# Shaping a Nanobody Against Phage Protein D

The target is phage protein D from Actinomycetes, possibly a single domain of it. Its site is largely helical, with hydrophobic side chains lying among charged ones.

Target sequence: MPWGKSDEEKQVEAAQRKLQAQQAEDQRAREAFLRTPVGQATEAKKRGDRFFEAQLDAAQLKGAASAFGSSDNTLRPHASAPDTLGQIEEIGWRLEHVSHAFIETGATTTNRMLGTGQGMVTRGLVTGFYLFRNAD

Starting nanobody: QVQLVESGGGLVQAGGSLRLSCAASGSISNSNSMGWYRQAPGKQRELVAAIYIFDVINYADSVKGRFTISRDNAKNTVYLQMNSLKPGDTAVYYCNLRRYRSSSTYDYWGQGTQVTVSS

The predicted pose of the binder on its target:
């Protein structure tokens, strides 16, 4: 028996490692896709669901509480992918209804120095709920 | 990084059939979707058929029942079988590959192949 691995065995093992690395990369890309709205719509289409709802954030509210003044709440647009809705429809969904809601994610309360109560800031986001009907 | 080459277009009489092929160069993964779009003179490019992840397939209403999309992953090739062709199917047909990465998408397009359906 030859000592160590033959050149042919090394080539086979290298090819197997390359294939395994490719499969791992594909799996990671698949998992990342399934977390996106388009991926969720694709999975729902595969299941044969009659409706699919996507939640896409439109804006984020941030604020800062102050000991001396009113709270400063600032609504900041959240980058959304307008192409996302088009891609969901290309899969075979039809947009039927849209609603938007503010979702509070937290609040910070600060006592005011002059004893006039508490200052409060609210954190949250404006999100859209997009209801799609299966076009089949 | 990905190049797409369409083939199989040509002139065909109404009622005839054609099979388009799109060969992809480079690395193709299961996280891609592949499909066919077409553009007739004076019209906007429109989806014809696509295969998404999980083998989810969608067809434009105008081609349902007449066209069939399929994919051979070993050859990195997608096919469009076009049956019962009509003069209204005359267009340049483009292969598309859409790659998903995190929240981004990337489209790759072929050069197009002409399909002409005579009456």
């Amino acid at each position: 028996m030859p000592w160590g691995k033959s050149d042919e065995e090394k080539q086979v093992e290298a090819a197997q490692r390359k294939l395994q690395a490719q499969q791992a990369e594909d799996q990671r890309a698949r998992e990342a896709f399934l977390r996106t709205p388009v991926g969720q719509a694709t999975e729902a289409k595969k299941r044969g669901d009659r409706f699919f709802e996507a939640q896409l954030d439109a804006a984020q509210l941030k604020g800062a509480a102050s000991a001396f003044g009113s709270s400063d709440n600032t609504l900041r647009p959240h980058a959304s992918a307008p192409d996302t809705l088009g891609q969901i429809e290309e899969i075979g969904w039809r947009l039927e209804h849209v609603s938007h809601a503010f979702i509070e994610t937290g609040a910070t309360t600060t006592n005011r120095m002059l004893g006039t109560g508490q200052g409060m800031v609210t954190r949250g986001l404006v999100t859209g709920f997009y209801l799609f009907r299966n076009a089949d | 990084q990905v190049q797409l080459v369409e083939s199989g277009g040509g002139l065909v009489q109404a009622g005839g059939s054609l099979r388009l092929s799109c060969a992809a160069s480079g690395s193709i993964s299961n996280s891609n979707s592949m499909g066919w779009y077409r553009q007739a003179p004076g019209k906007q490019r429109e989806l014809v058929a696509a295969i998404y992840i999980f083998d989810v397939i969608n067809y434009a209403d105008s081609v349902k029942g007449r066209f069939t999309i399929s994919r051979d992953n070993a050859k990195n090739t997608v096919y469009l079988q076009m049956n019962s062709l009509k003069p209204g199917d005359t267009a340049v047909y483009y292969c598309n590959l859409r790659r998903y990465r995190s929240s981004s998408t990337y489209d790759y397009w072929g050069q197009g192949t002409q399909v002409t359906v005579s009456s």

The nanobody begins with CDR2 against target F33, T42, K46 and I91, while its framework residues Y37 and L47 meet target E90. Numbering runs sequentially along each chain, not by an antibody scheme. All structures and binding effects here are computed, not measured.

Mutations are always in the binder, and the residues they contact are the target's. Each mutant is built from and compared with the working design, the best so far, and only improvements carry forward.

## 1. F54Y+R98M+S102G+T105E

F54 rests on target L34 and E43, R98 forms a salt bridge with E90, S102 grazes A32 and T36, and T105 hydrogen-bonds to Q87. In simulations, this mutant binds far less favorably than the starting design. No reliable pose emerges; losing the salt bridge while adding a negative charge may contribute.

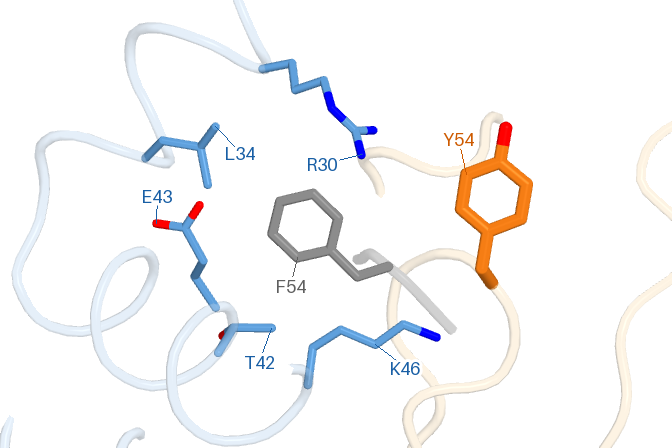
F54Y on the earlier pose, with the old side chain gray, the new one orange, and target residues including L34 and E43 blue. Dashes in these pictures mark polar contacts in a single prediction; the discussion ignores those that don't recur across predictions.

## 2. N32L+I53G+R98K

N32 has no steady partner, I53 lies against target F33, and R98 pairs with E90. Predicted binding is higher, and this becomes the working design. In a shifted pose, L32 covers R30 and F33, K98 leans on Q87, and binder S29 hydrogen-bonds to D26. Leucine plausibly takes over the hydrophobic contact that glycine gives up.

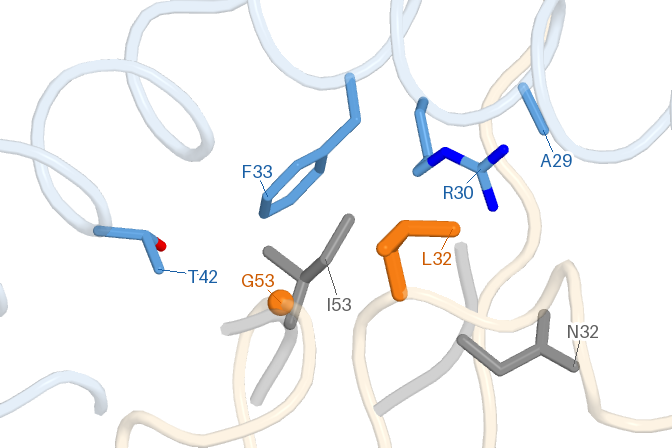
I53G+N32L near target A29, R30, F33 and T42.

## 3. N30D+Y52E+Y100R

N30 hydrogen-bonds to target E25, Y52 to E90 and Y100 to Q87; the tyrosines also cover I91 and F33, respectively. When these mutations enter the working design, modelled binding declines. The nanobody docks differently, pairing E52 with target R123 and R100 with D57. Charged replacements probably suit the original hydrophobic patch poorly.

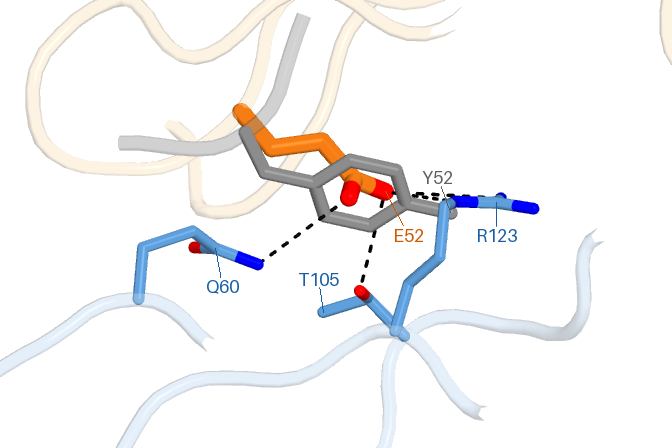
Y52E near target Q60, T105 and R123, with the old binder laid onto the new pose.

## 4. Y52F+D55Y

Y52 touches target V38, T42 and I91 and hydrogen-bonds to E90, while D55 forms a salt bridge with K46. Computed binding deteriorates sharply, leaving no dependable pose. Both a hydroxyl and a charge are removed, so neither loss can be blamed alone.

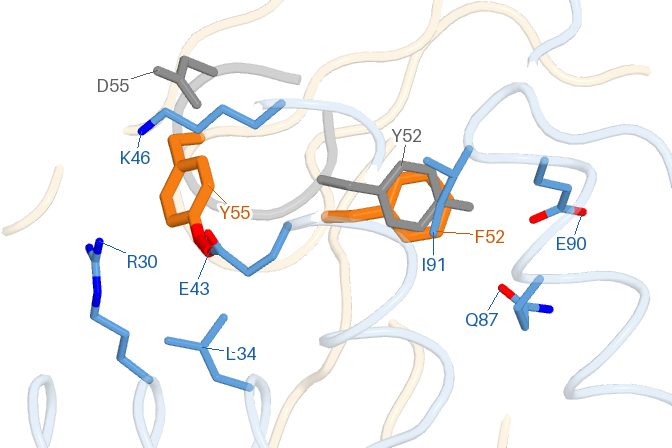
Y52F+D55Y near target K46, E90 and I91.

## 5. S29M+N58K

S29 hydrogen-bonds to target D26, and N58 to the backbone of E90. The pair seems to diminish predicted affinity greatly. The pose is uncertain, but long side chains may be unable to reproduce these close polar contacts.

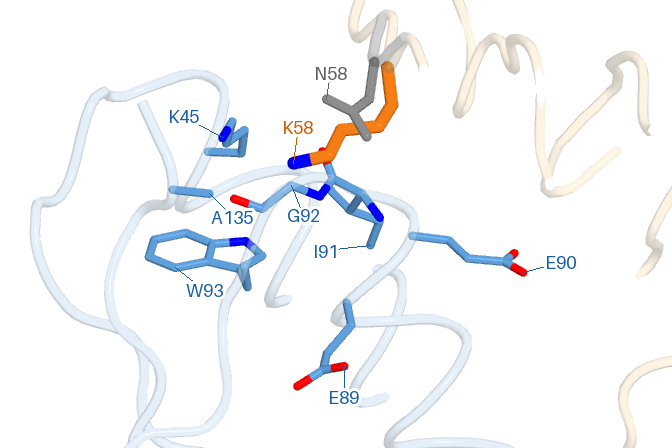
N58K on the earlier pose, near target E90 and I91.

## 6. V56H+S102M

V56 sits against target T42, K45 and K46, while S102 brushes A32. The simulated mutant binds much less favorably than the working design and has no clear placement. Polar histidine may match the lysines' hydrocarbon stems poorly, though methionine could also be responsible.

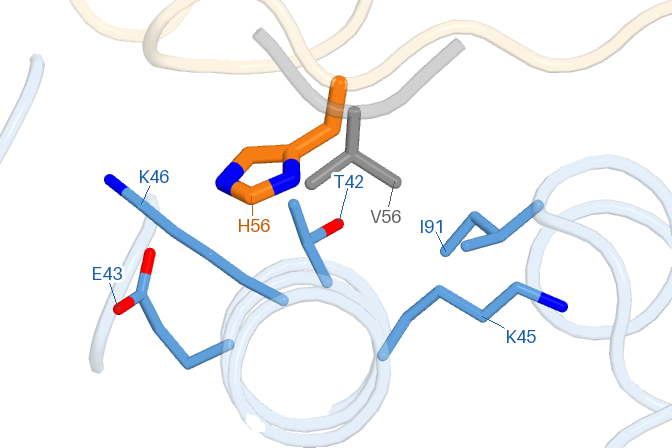
V56H on the earlier pose, near target T42, K45 and K46.

## 7. Y52N+G53T+S102P

Y52 contacts target V38, T42, E90 and I91, G53 skims F33 and T42, and S102 grazes A32. Expected binding is far lower, with no convincing pose. Asparagine probably cannot fill the ring's space, and the other mutations may restrict loop shape.

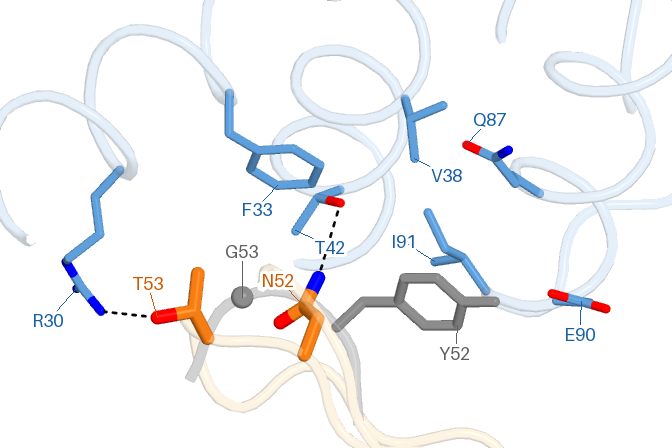
Y52N+G53T near target F33, T42, E90 and I91.

## 8. V56F

V56 lies against target T42, K45 and K46. With V56F introduced, predicted binding improves, giving a new working design. F56 keeps those partners and reaches I91, suggesting that the larger ring fills space valine leaves open. The pose also shifts, bringing binder F54 against D26.

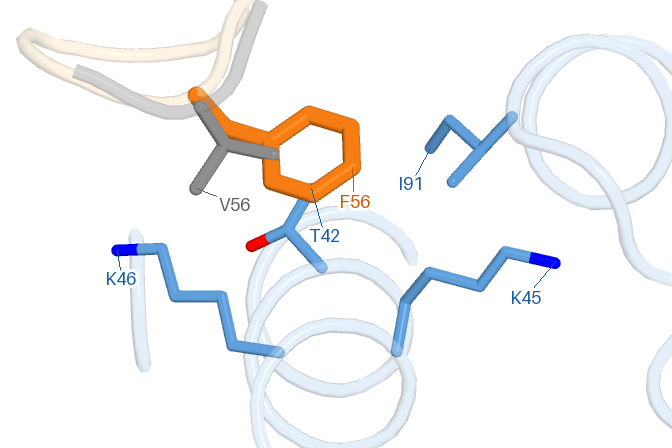
V56F near target T42, K45, K46 and I91, with the old binder laid onto the new pose.

## 9. Y100L+S104E

Y100 rests on target F33, T36 and V38 and hydrogen-bonds to Q87; S104 only just reaches A79. Modelled binding deteriorates severely, and no trustworthy pose remains. The lost tyrosine contacts, the added charge, or both may be responsible.

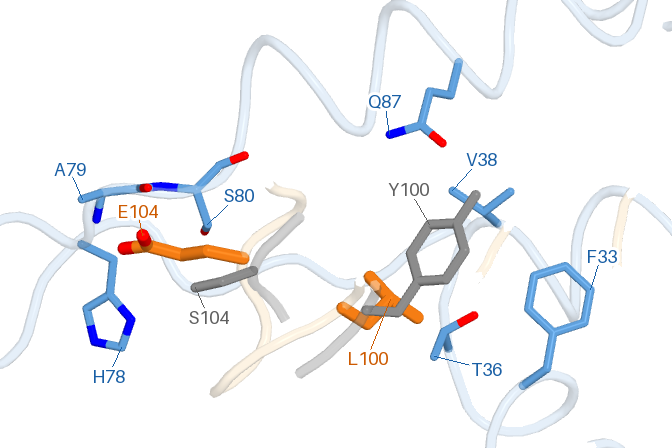
Y100L+S104E on the earlier pose, near target F33, A79 and Q87.

## 10. Y52F+Y100M

Y52 touches target T42 and I91 and hydrogen-bonds to E90, while Y100 contacts F33, T36, V38 and Q87. The pair appears to enhance computed affinity and joins the working design. F52 lies against E90 and I91, and M100 against T36. These sparser contacts do not explain the gain. Y52F is evidently tolerable here, which casts suspicion on D55Y in mutant 4, although the backgrounds differ.

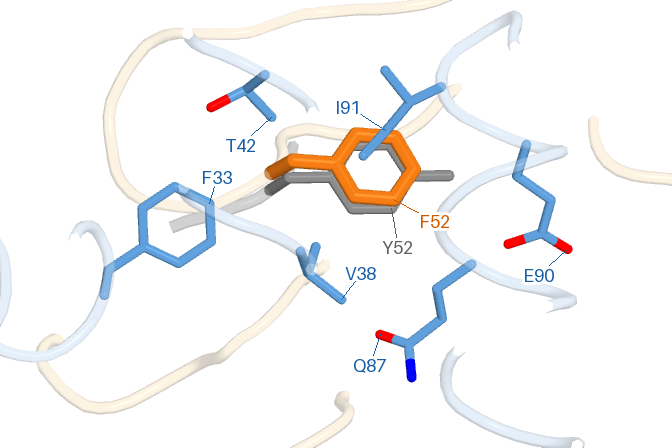
Y52F near target T42, E90 and I91.

## 11. N30D+G53K+F54H

N30 grazes target A29, G53 brushes F33, and F54 lies along D26, A29 and R30. In simulations, the mutant binds far less favorably, without a well-defined pose. Repulsion is one possibility, since D30 would lie near target E25 and K53 near target R30.

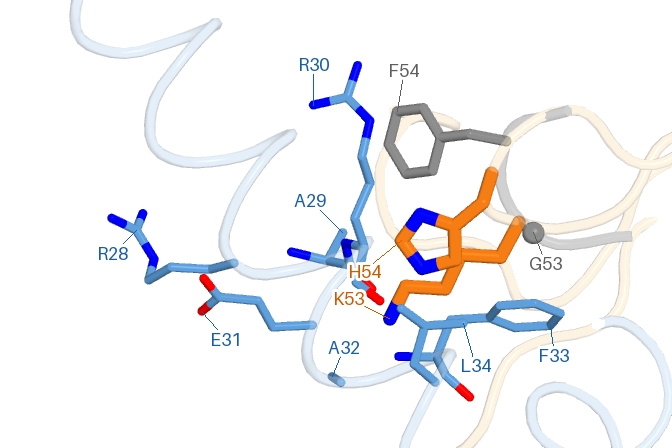
F54H+G53K on the earlier pose, near target A29, R30 and F33.

## 12. S27T+F54L+F56L

S27 hydrogen-bonds to target E25, F54 covers D26, A29 and R30, and F56 meets T42, K45, K46 and I91. Predicted binding is much lower, and the placement is unresolved. Leucine may cover less surface at position 56, but that effect is not isolated.

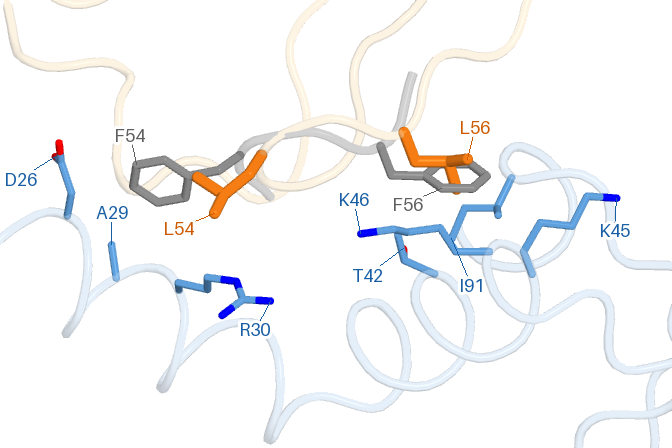
F56L+F54L near target R30, T42, K46 and I91.

## 13. G53I+F54N+N58T+Y106L

G53 skims target F33, F54 rests on D26, A29 and R30, N58 hydrogen-bonds to the E90 backbone, and Y106 has no lasting contact. When these mutations are introduced, modelled binding improves, and all four enter the working design.

The pose shifts, and the restored I53 covers A29, R30 and F33. N54 touches F33 and L34, hydrogen-bonds to T42 and E43, and makes a backbone hydrogen bond with K46. T58 meets I91, while L106 still lacks a partner. The new packing and hydrogen bonds plausibly outweigh the loss of binder D55's salt bridge to K46.

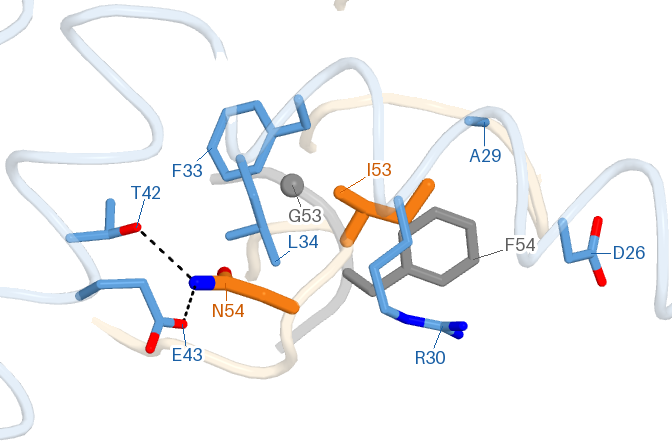
F54N+G53I near target R30, F33, T42 and E43.

## 14. N30A+F52W+I53E+K98L

N30 hydrogen-bonds to target E25, F52 contacts F33, T42 and I91, I53 covers A29, R30 and F33, and K98 grazes Q87. Computed binding deteriorates greatly, with no credible pose. Alanine cannot keep the side-chain hydrogen bond, tryptophan may crowd the site, and glutamate probably fits poorly against F33.

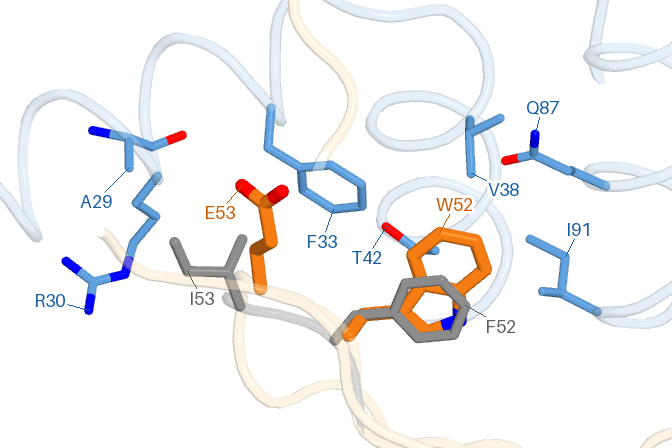
F52W+I53E on the earlier pose, near target F33, T42 and I91.

## 15. L32F+F56E

L32 leans on target F33, and F56 on T42, K45, K46 and I91. The pair seems to diminish predicted affinity drastically, leaving the pose in doubt. Nearby lysines may not repay the cost of burying glutamate, and F32 may be too bulky.

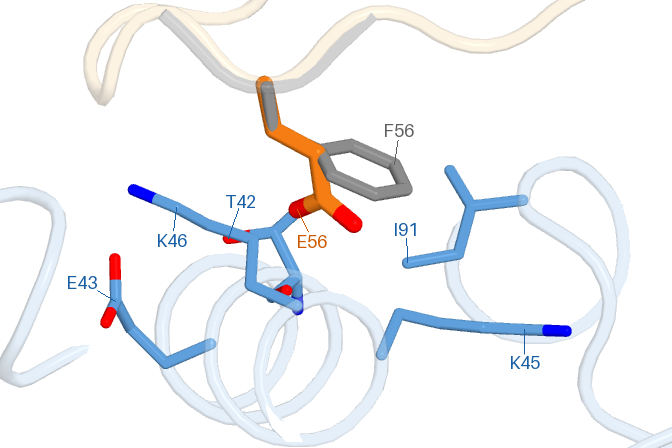
F56E on the earlier pose, near target K45, K46 and I91.

## 16. F56A

F56 spans target T42, K45, K46 and I91. The simulated mutant binds far less favorably than the working design. A56 retains only T42. The shifted pose adds a hydrogen bond from binder T58 to the I91 backbone and a salt bridge from binder K64 to D136, but these apparently cannot replace the ring's packing.

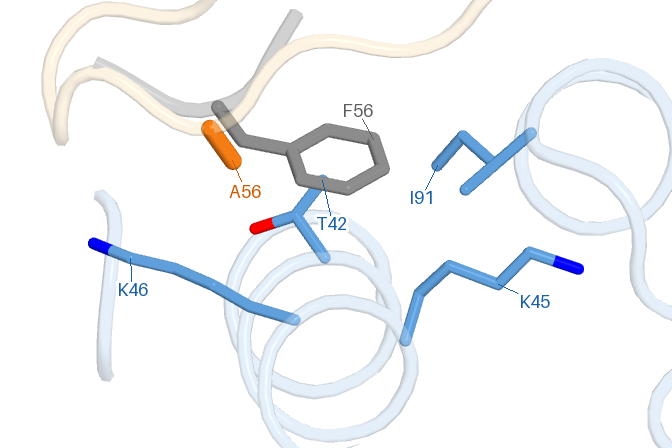
F56A near target T42, K45, K46 and I91.

## What the target wants

The best design is mutant 13, predicted to bind far better than the start. It carries N32L+Y52F+F54N+V56F+N58T+R98K+Y100M, with position 53 back at isoleucine.

Final sequence: QVQLVESGGGLVQAGGSLRLSCAASGSISNSLSMGWYRQAPGKQRELVAAIFINDFITYADSVKGRFTISRDNAKNTVYLQMNSLKPGDTAVYYCNLKRMRSSSTLDYWGQGTQVTVSS

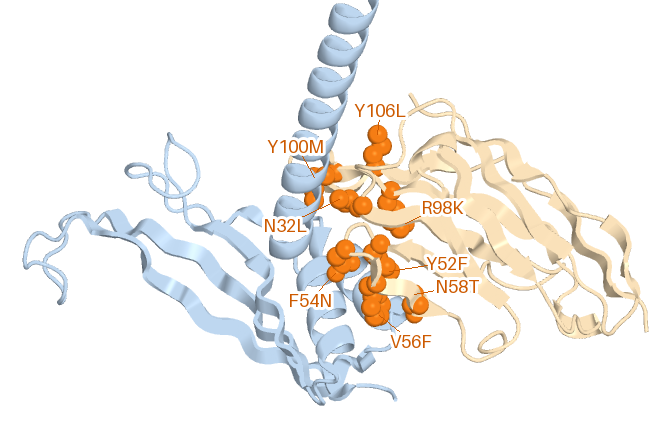
The whole final complex, with the target pale blue, the binder pale orange, and side chains that differ from the start as orange spheres.

The predictions favor a hydrophobic center built mainly from CDR2. The clearest evidence is for phenylalanine at binder position 56, which outperforms both valine and alanine in single mutations and spans target T42, K45, K46 and I91. Combined mutations support L32, F52 and I53 around target F33, with T58 beside I91.

Around this center, the models favor hydrogen-bonding side chains: binder N54 for target T42 and E43, S29 for Q22 and D26, N30 for E25, and Y37 for E90, which binder L47 also touches.

The predictions argue against shrinking position 56. More tentatively, because these mutations never appear alone, they disfavor charges at binder positions 30, 52, 53, 56, 58 and 100, and larger rings at 32 and 52.